The target was a DksA C4-type domain-containing protein.

Target sequence: MHVPEQIPDHLDFVGRGWHPLLTRLHEQLVAVSPSYSVQQVKEKYGTLRIHLYTGMLRHLNLGNTDWPDPDQAARYKDEDDAARALVHAAEQESARTCEACGNPGVPRDRAWIKTLCDDCAGHR

Starting antibody Fv, numbered sequentially along each chain: VH: QVQLVQSGAEVKKPGSSVKVSCKASGYTSDYAYVSWVRQAPGQGLEYLGIILTLPGAANYNEKFKGRVTITADKSTSTAYMELSSLRSEDTAVYYCAREEITSSSAPEPELVWGQGTMVTVSS VL: DVVMTQSPLSLPVTLGQPASISCRSSQSLVDSNGNTLFYWFQQRPGQSPRRLIYKVSNLDSGVPDRFSGSGSGTDFTLKISRVEAEDVGVYYCMQSLGGQSTFGQGTKLEIK

In silico complex, binder last:
């Protein structure tokens, strides 16, 4: 039986400063979508961008062709809404968190937009 | 309130295809069932198929499997039904019907119907 | 392959009197969650269909309470306690198991 790849398997795609908030997100996600899997975790324009397989997408991504009955479809929608809210909150927090160290940070307008604290921005 | 507007009437030759659109407006969610039903002149209702608009998975009446394709475009809130290899017995009014998928704690959502699209197949 | 059989197919009724339409399915309509996926629709002359009743007995929004649905297993009934002129039209039962809906033949309700 294949265990789904979840956020802990994807930490290397972003800086260490964001690993604690991603770990908290994972714990929150397991509570509402225990079997979620990661489509993508990356940094874009100084914030986290997270795409998951939850609910209906997870159902179909696992190769299920069974048509969901109405109760199952409603539960999938509840799961997707809850997961989306958690992802959105984590993405917003990343805009205020230094990607390098995890201290409070702000977006820096350089050749590549990154969210960094003063020390990490100056240490280059 | 959700409203459904279907594309206009079509006159088609046998052997061709028709694609009917069904655009939803008003409050809509990403998650809905859209069903397609037809009615030949003077006859009853006949089910063609249904789509979950996200992720776009469709299920078809076995009678029409192979000739009917149902798709959805989330960005425009529009569903489509395409029927190929048209014959005169495909002459009918084609309806779409939409039911949003809501929270398990919410009331049963309304089933909303389009105005119907007349498709006439004649030589 | 669920077959829905309505009776009667033609129903003339005196204004103000009750009406009853039966529908029988070729198999149970109960899904794995215990819901019975059975529905009643009305189509007035020249109009799109309208859902009246969902899951056997629940009135859809805006449907007058003179309509009622009942039944279990394979036998279902739509009742109108007091027919009004606006009730003229064709009534369809429908099942929806597994996303594979089928309709009954329709019952044409007319005022005598």
């Amino acid at each position: 039986m294949h265990v789904p790849e979840q956020i802990p398997d994807h930490l290397d795609f972003v800086g260490r400063g964001w690993h604690p908030l991603l770990t908290r997100l994972h714990e929150q996600l397991v509570a509402v979508s225990p079997s979620y899997s990661v489509q993508q975790v990356k940094e874009k324009y100084g914030t986290l961008r997270i795409h998951l397989y939850t609910g209906m997408l997870r159902h179909l991504n696992l190769g299920n062709t069974d048509w969901p009955d109405p109760d199952q479809a409603a539960r999938y929608k509840d799961e997707d809404d809850a997961a989306r809210a958690l992802v959105h909150a984590a993405e917003q927090e990343s805009a205020r968190t230094c990607e390098a160290c995890g201290n409070p940070g702000v977006p820096r307008d350089r050749a590549w937009i990154k969210t960094l604290c003063d020390d990490c921005a100056g240490h280059r | 309130q959700v409203q459904l507007v279907q594309s206009g009437a079509e006159v088609k030759k046998p052997g061709s295809s028709v694609k009917v659109s069904c655009k939803a407006s008003g409050y809509t969610s990403d998650y809905a069932y859209v069903s397609w039903v037809r009615q030949a002149p003077g006859q009853g209702l006949e089910y063609l198929g249904i789509i979950l608009t996200l992720p776009g998975a469709a299920n078809y009446n076995e009678k029409f499997k192979g000739r009917v394709t149902i798709t959805a475009d989330k960005s425009t809130s529009t569903a489509y039904m395409e029927l190929s290899s048209l014959r005169s017995e495909d002459t009918a009014v084609y309806y779409c019907a939409r039911e949003e998928i809501t929270s398990s704690s919410a009331p049963e959502p309304e089933l909303v119907w389009g105005q119907g699209t007349m498709v006439t197949v004649s030589s | 392959d669920v077959v829905m059989t309505q009776s009667p197919l033609s129903l003339p009724v005196t204004l103000g009197q009750p009406a009853s339409i039966s529908c029988r399915s070729s198999q149970s309509l109960v899904d794995s969650n215990g819901n019975t996926l059975f529905y009643w629709f009305q189509q007035r002359p020249g109009q799109s269909p309208r859902r009246l009743i969902y899951k056997v007995s629940n009135l859809d929004s805006g449907v007058p309470d003179r309509f009622s649905g009942s039944g279990s297993g394979t036998d279902f009934t739509l009742k109108i306690s007091r027919v009004e002129a606006e009730d003229v039209g064709v009534y369809y039962c429908m099942q929806s198991l597994g996303g594979q809906s089928t309709f009954g033949q329709g019952t044409k309700l007319e005022i005598k």

All structures and outcomes described here were computed rather than measured, and real binding may differ.

Round 1 paired H:Y31→I in the heavy chain with L:G99→L in the light chain, and the prediction classed the mutant as affinity-reducing. H:Y31 of CDR-H1 had rested against target residues K77 and D80 (target residues carry no prefix) and hydrogen-bonded to D80, while L:G99 of CDR-L3 had grazed W67. The variant could not be placed reliably, and neither change could be blamed alone.

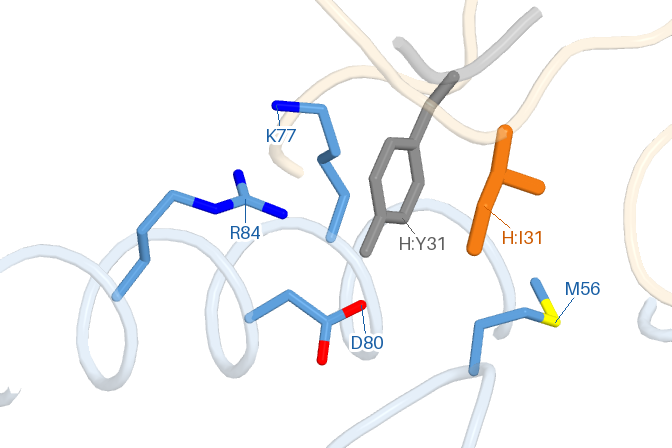
H:Y31→I beside target M56, K77, D80 and R84, with the old side chain gray, the new one orange and target residues blue. Each close-up shows one of several predicted models, with close polar atoms joined by dashes; only those that persist from model to model count as bonds in the text.

In round 2, H:L52→D was predicted to destabilize the complex. This CDR-H2 leucine had nestled against M56, W67 and P68. No dependable arrangement emerged for the aspartate, but a carboxylate would probably pay heavily for shedding water against so nonpolar a patch.

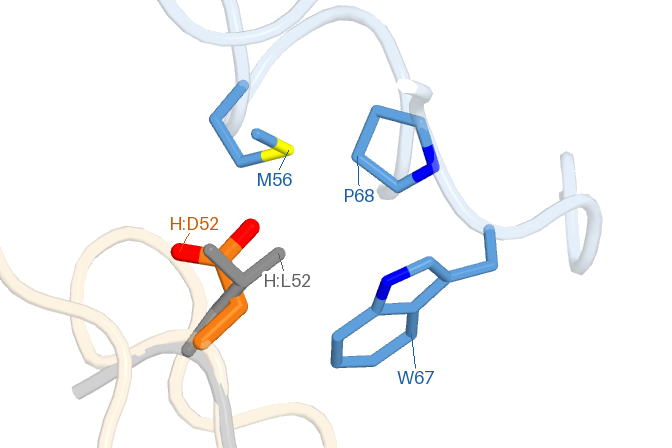
H:L52→D laid onto the earlier design's pose, with target M56, W67 and P68.

H:I50→F, in round 3, appeared detrimental to predicted binding. The isoleucine, also in CDR-H2, had lain against W67. Although aromatic rings often pair well, phenylalanine may have been too large for this space; its position remained uncertain.

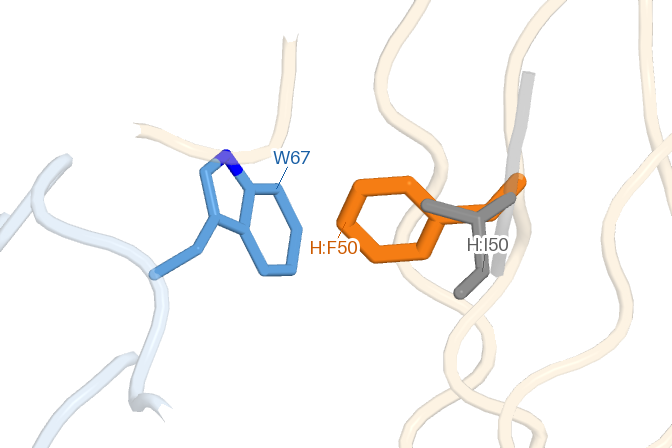
H:I50→F next to target W67.

The round 4 mutant, L:N33→H, was classed as affinity-neutral in the prediction and was not kept. In CDR-L1, the asparagine had hydrogen-bonded to D69, whereas the histidine leaned on Q72 and hydrogen-bonded to R75. One polar interaction seemingly stood in for another.

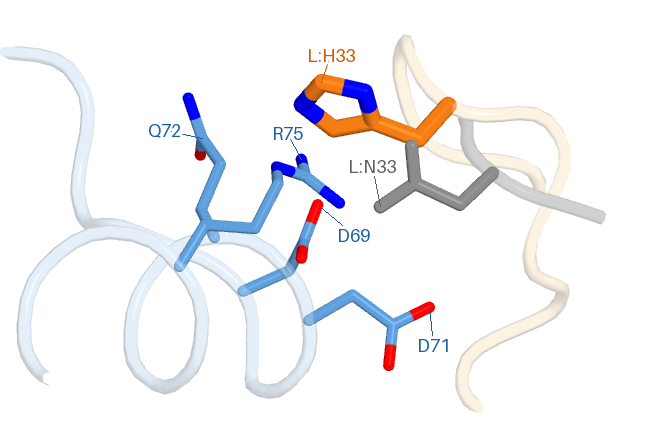
L:N33→H among target D69, D71, Q72 and R75.

The computed outcome of H:T102→Y in round 5 was a less stable complex. This CDR-H3 threonine had only brushed A74 and K77 on a target helix. The much larger tyrosine may have crowded that helix, though no trustworthy structure was available to show it.

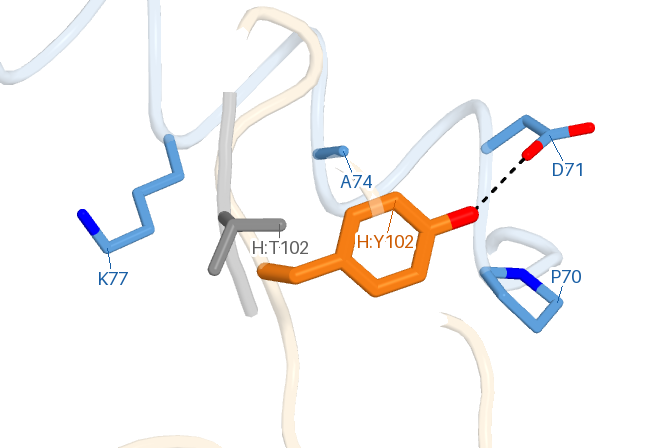
H:T102→Y with target P70, D71, A74 and K77.

Round 6 combined H:Y31→F and H:I101→V, which together appeared inconsequential for modelled binding and were set aside. The first removed the hydroxyl from a residue that had hydrogen-bonded to D80; the second shortened a CDR-H3 side chain lying against A73 and K77. Keeping a ring and a branched hydrocarbon may have sufficed, but the variant's contacts were too uncertain to confirm this.

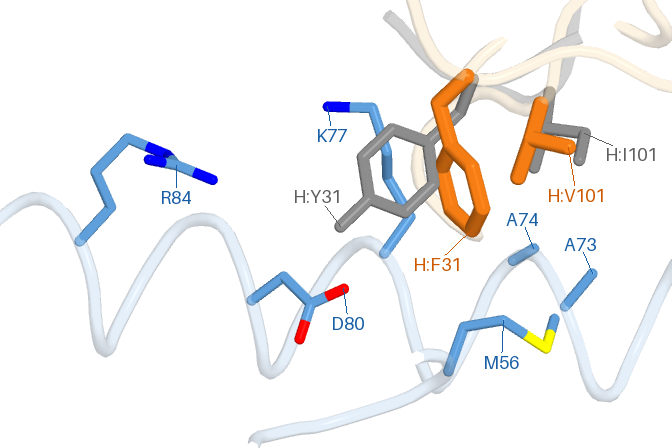
H:Y31→F and H:I101→V with target M56, A73, A74, K77, D80 and R84.

In round 7, the predicted classification of H:D30→S was affinity-neutral, and the aspartate stayed. Neither residue at this CDR-H1 position made a consistent contact with the target, which plausibly explained why the charge mattered little.

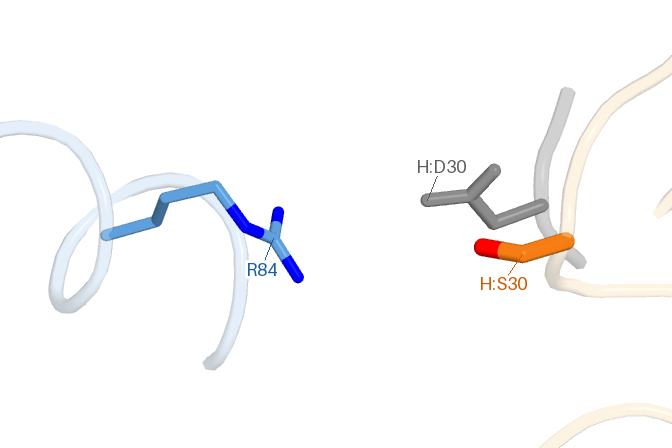
H:D30→S shown with target R84.

L:D31→L, in round 8, was expected to destabilize the complex. The CDR-L1 aspartate had sat near the similarly charged D69, so removing its charge might have helped. The leucine could not be located with confidence, but a hydrocarbon was perhaps a poor neighbour for a carboxylate that needed water or a hydrogen-bond donor.

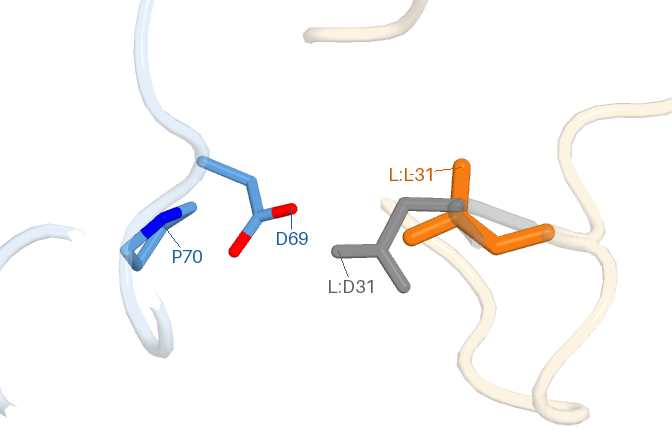
L:D31→L laid onto the earlier design's pose, with target D69 and P70.

In round 9, L:N35→R appeared beneficial to predicted binding, and the variant replaced the starting design as the incumbent. The CDR-L1 asparagine had hydrogen-bonded to D71; the arginine lay against that residue and formed a salt bridge with it. Elsewhere, H:S104 gained contact with A74. A long, positive side chain probably suited this acidic stretch better than a short, neutral one.

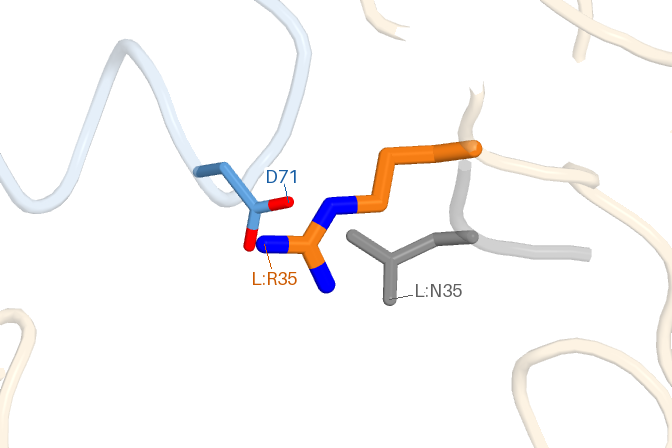
L:N35→R beside target D71.

The mutant of round 10, H:A57→I, was computed to be affinity-reducing. The CDR-H2 alanine had made only glancing contact with L60 and W67. Those nonpolar neighbours might have welcomed more hydrocarbon, but isoleucine branches close to the backbone and may have fitted awkwardly. Its placement was unresolved.

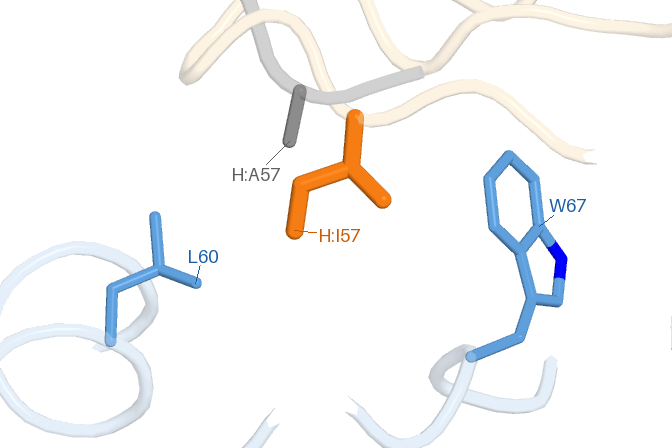
H:A57→I with target L60 and W67.

The predicted outcome of H:L54→F in round 11 was a more stable complex, and the change joined L:R35 in the incumbent. The CDR-H2 leucine had skimmed M56, and the phenylalanine lightly touched both M56 and D80. The broader ring may have covered the surface better, although such faint contacts did not fully explain the gain.

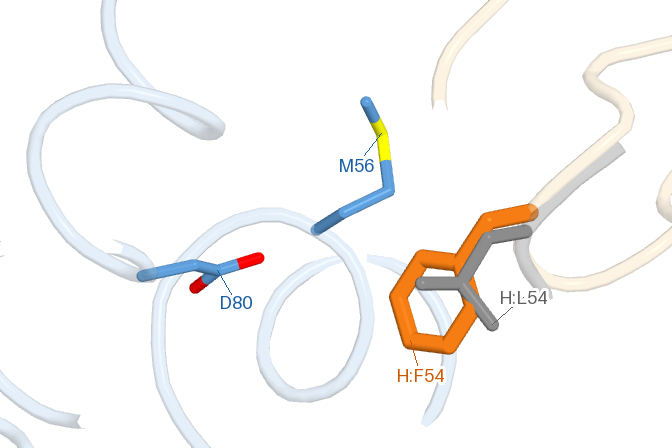
H:L54→F with target M56 and D80.

Round 12 brought H:N59→G together with L:G99→F, and the pair appeared strongly detrimental to modelled binding. H:N59 of CDR-H2 had pressed against W67, which L:G99 just reached. Removing support from the tryptophan while adding bulk nearby could have spoiled its seat, but no reliable complex emerged and the two effects could not be separated.

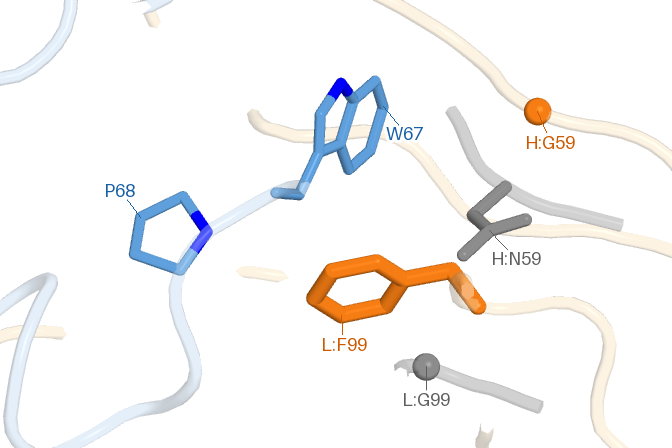
L:G99→F and H:N59→G with target W67 and P68.

The round 13 mutant carried H:A57→K and L:D31→N; predicted to be affinity-enhancing, it became the incumbent. The lysine settled against L60, which alanine had scarcely reached, perhaps because a flexible, unbranched chain fitted where isoleucine had not. The asparagine replaced a like-charge encounter with D69 by a hydrogen bond, something the leucine side chain of round 8 could not offer. H:Y31 also gained contact with M56 and R84, and H:F54 now sat firmly against M56. Either change, or both, could have produced the improvement.

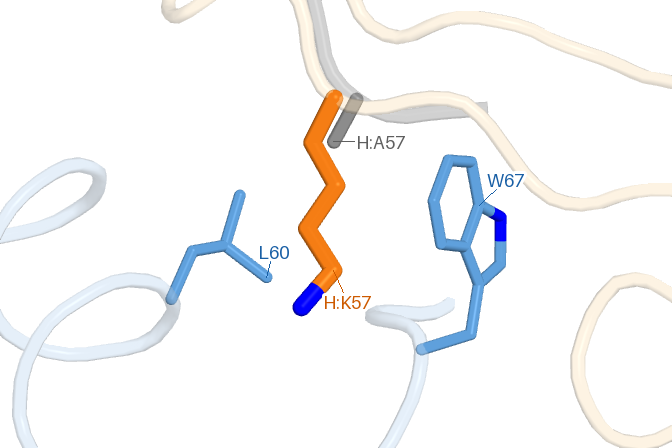
H:A57→K with target L60 and W67.

In round 14, H:Y33→F left the computed stability of the complex about the same and was not adopted. Both rings, in CDR-H1, lay against W67, P70 and A73, but only tyrosine hydrogen-bonded to the backbone of P68 and D69. The ring therefore seemed to matter more than the hydroxyl, whose bonds may have merely repaid those lost to water.

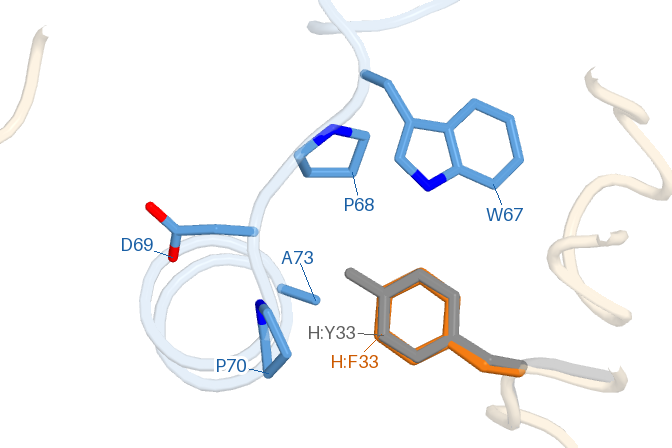
H:Y33→F among target W67, P68, D69, P70 and A73.

H:I101→K, in round 15, appeared detrimental to predicted binding. The isoleucine had rested on A73 and K77; the lysine instead met D71 and A74 and formed a salt bridge with D71. Contacts shifted elsewhere too: H:Y33 gained packing with D69 and H:E99 with P70, and L:S32 hydrogen-bonded to D66, while H:Y31 lost its packing with R84, H:S104 with A74 and L:L37 with D69. A bridge to an aspartate already paired with L:R35 apparently did not repay the lost fit.

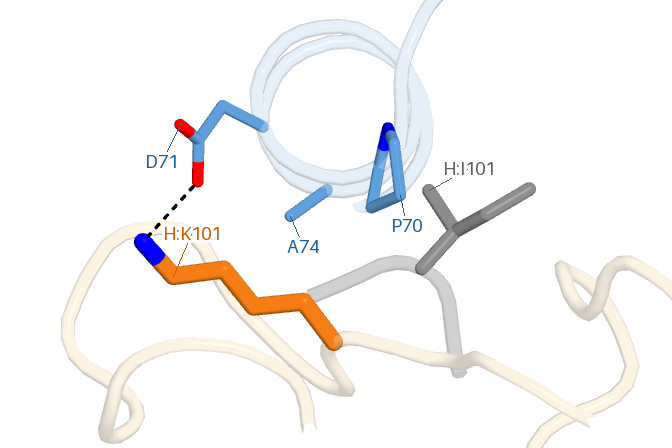
H:I101→K with target P70, D71 and A74, the old binder laid onto the new pose.

Round 16 combined H:Y33→R with H:K57→F, and the expected outcome was a greatly destabilized complex. The tyrosine had fitted against W67, P70 and A73 while bonding to the loop backbone, and the lysine had lain against L60. Loss of the ring at H:33 or rigid bulk at H:57 could have been responsible, but the variant had no well-defined placement and neither change was tried alone.

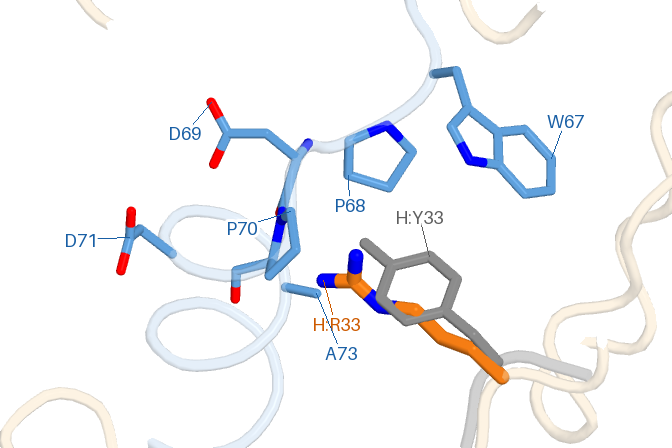
H:Y33→R laid onto the earlier design's pose, with target W67, P68, D69, P70, D71 and A73.

The best design overall was the incumbent from round 13, carrying H:L54→F, H:A57→K, L:D31→N and L:N35→R. Its predicted binding was far better than that of the start, and its interface was modelled with moderate confidence.

Final design: VH: QVQLVQSGAEVKKPGSSVKVSCKASGYTSDYAYVSWVRQAPGQGLEYLGIILTFPGKANYNEKFKGRVTITADKSTSTAYMELSSLRSEDTAVYYCAREEITSSSAPEPELVWGQGTMVTVSS VL: DVVMTQSPLSLPVTLGQPASISCRSSQSLVNSNGRTLFYWFQQRPGQSPRRLIYKVSNLDSGVPDRFSGSGSGTDFTLKISRVEAEDVGVYYCMQSLGGQSTFGQGTKLEIK

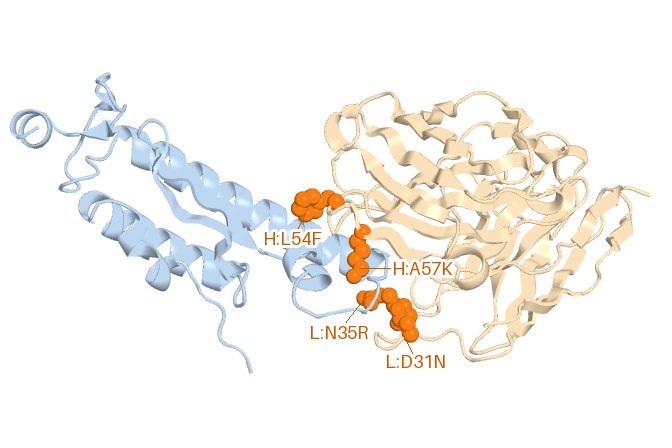
The whole final complex, with the target pale blue, the binder pale orange and side chains that differed from the start as orange spheres.

Taken together, the predictions favored a close, largely nonpolar fit around the target's W67 loop and the helical M56, L57 and L60. That fit came from an aromatic ring at H:33, aliphatic side chains at H:50 and H:52, and phenylalanine at H:54, supported by H:P55, H:N59 and the flexible H:K57. Along the helix from A73 to R84, the favored arrangement had an aromatic residue at H:31, a branched hydrocarbon at H:101, and H:S104 hydrogen-bonding to D78. The acidic D69 and D71 were best met by a positive side chain at L:35 and, on the evidence of a paired change, a neutral hydrogen-bond donor at L:31.

The predictions disfavored replacing nonpolar packing with charge, as with aspartate at H:52 or lysine at H:101, even when a salt bridge resulted. They also argued against large rings at H:50 and H:102, isoleucine at H:57, and leucine at L:31 beside the acidic loop. Enlarging L:G99 warranted caution as well, although it was only ever tried alongside another change.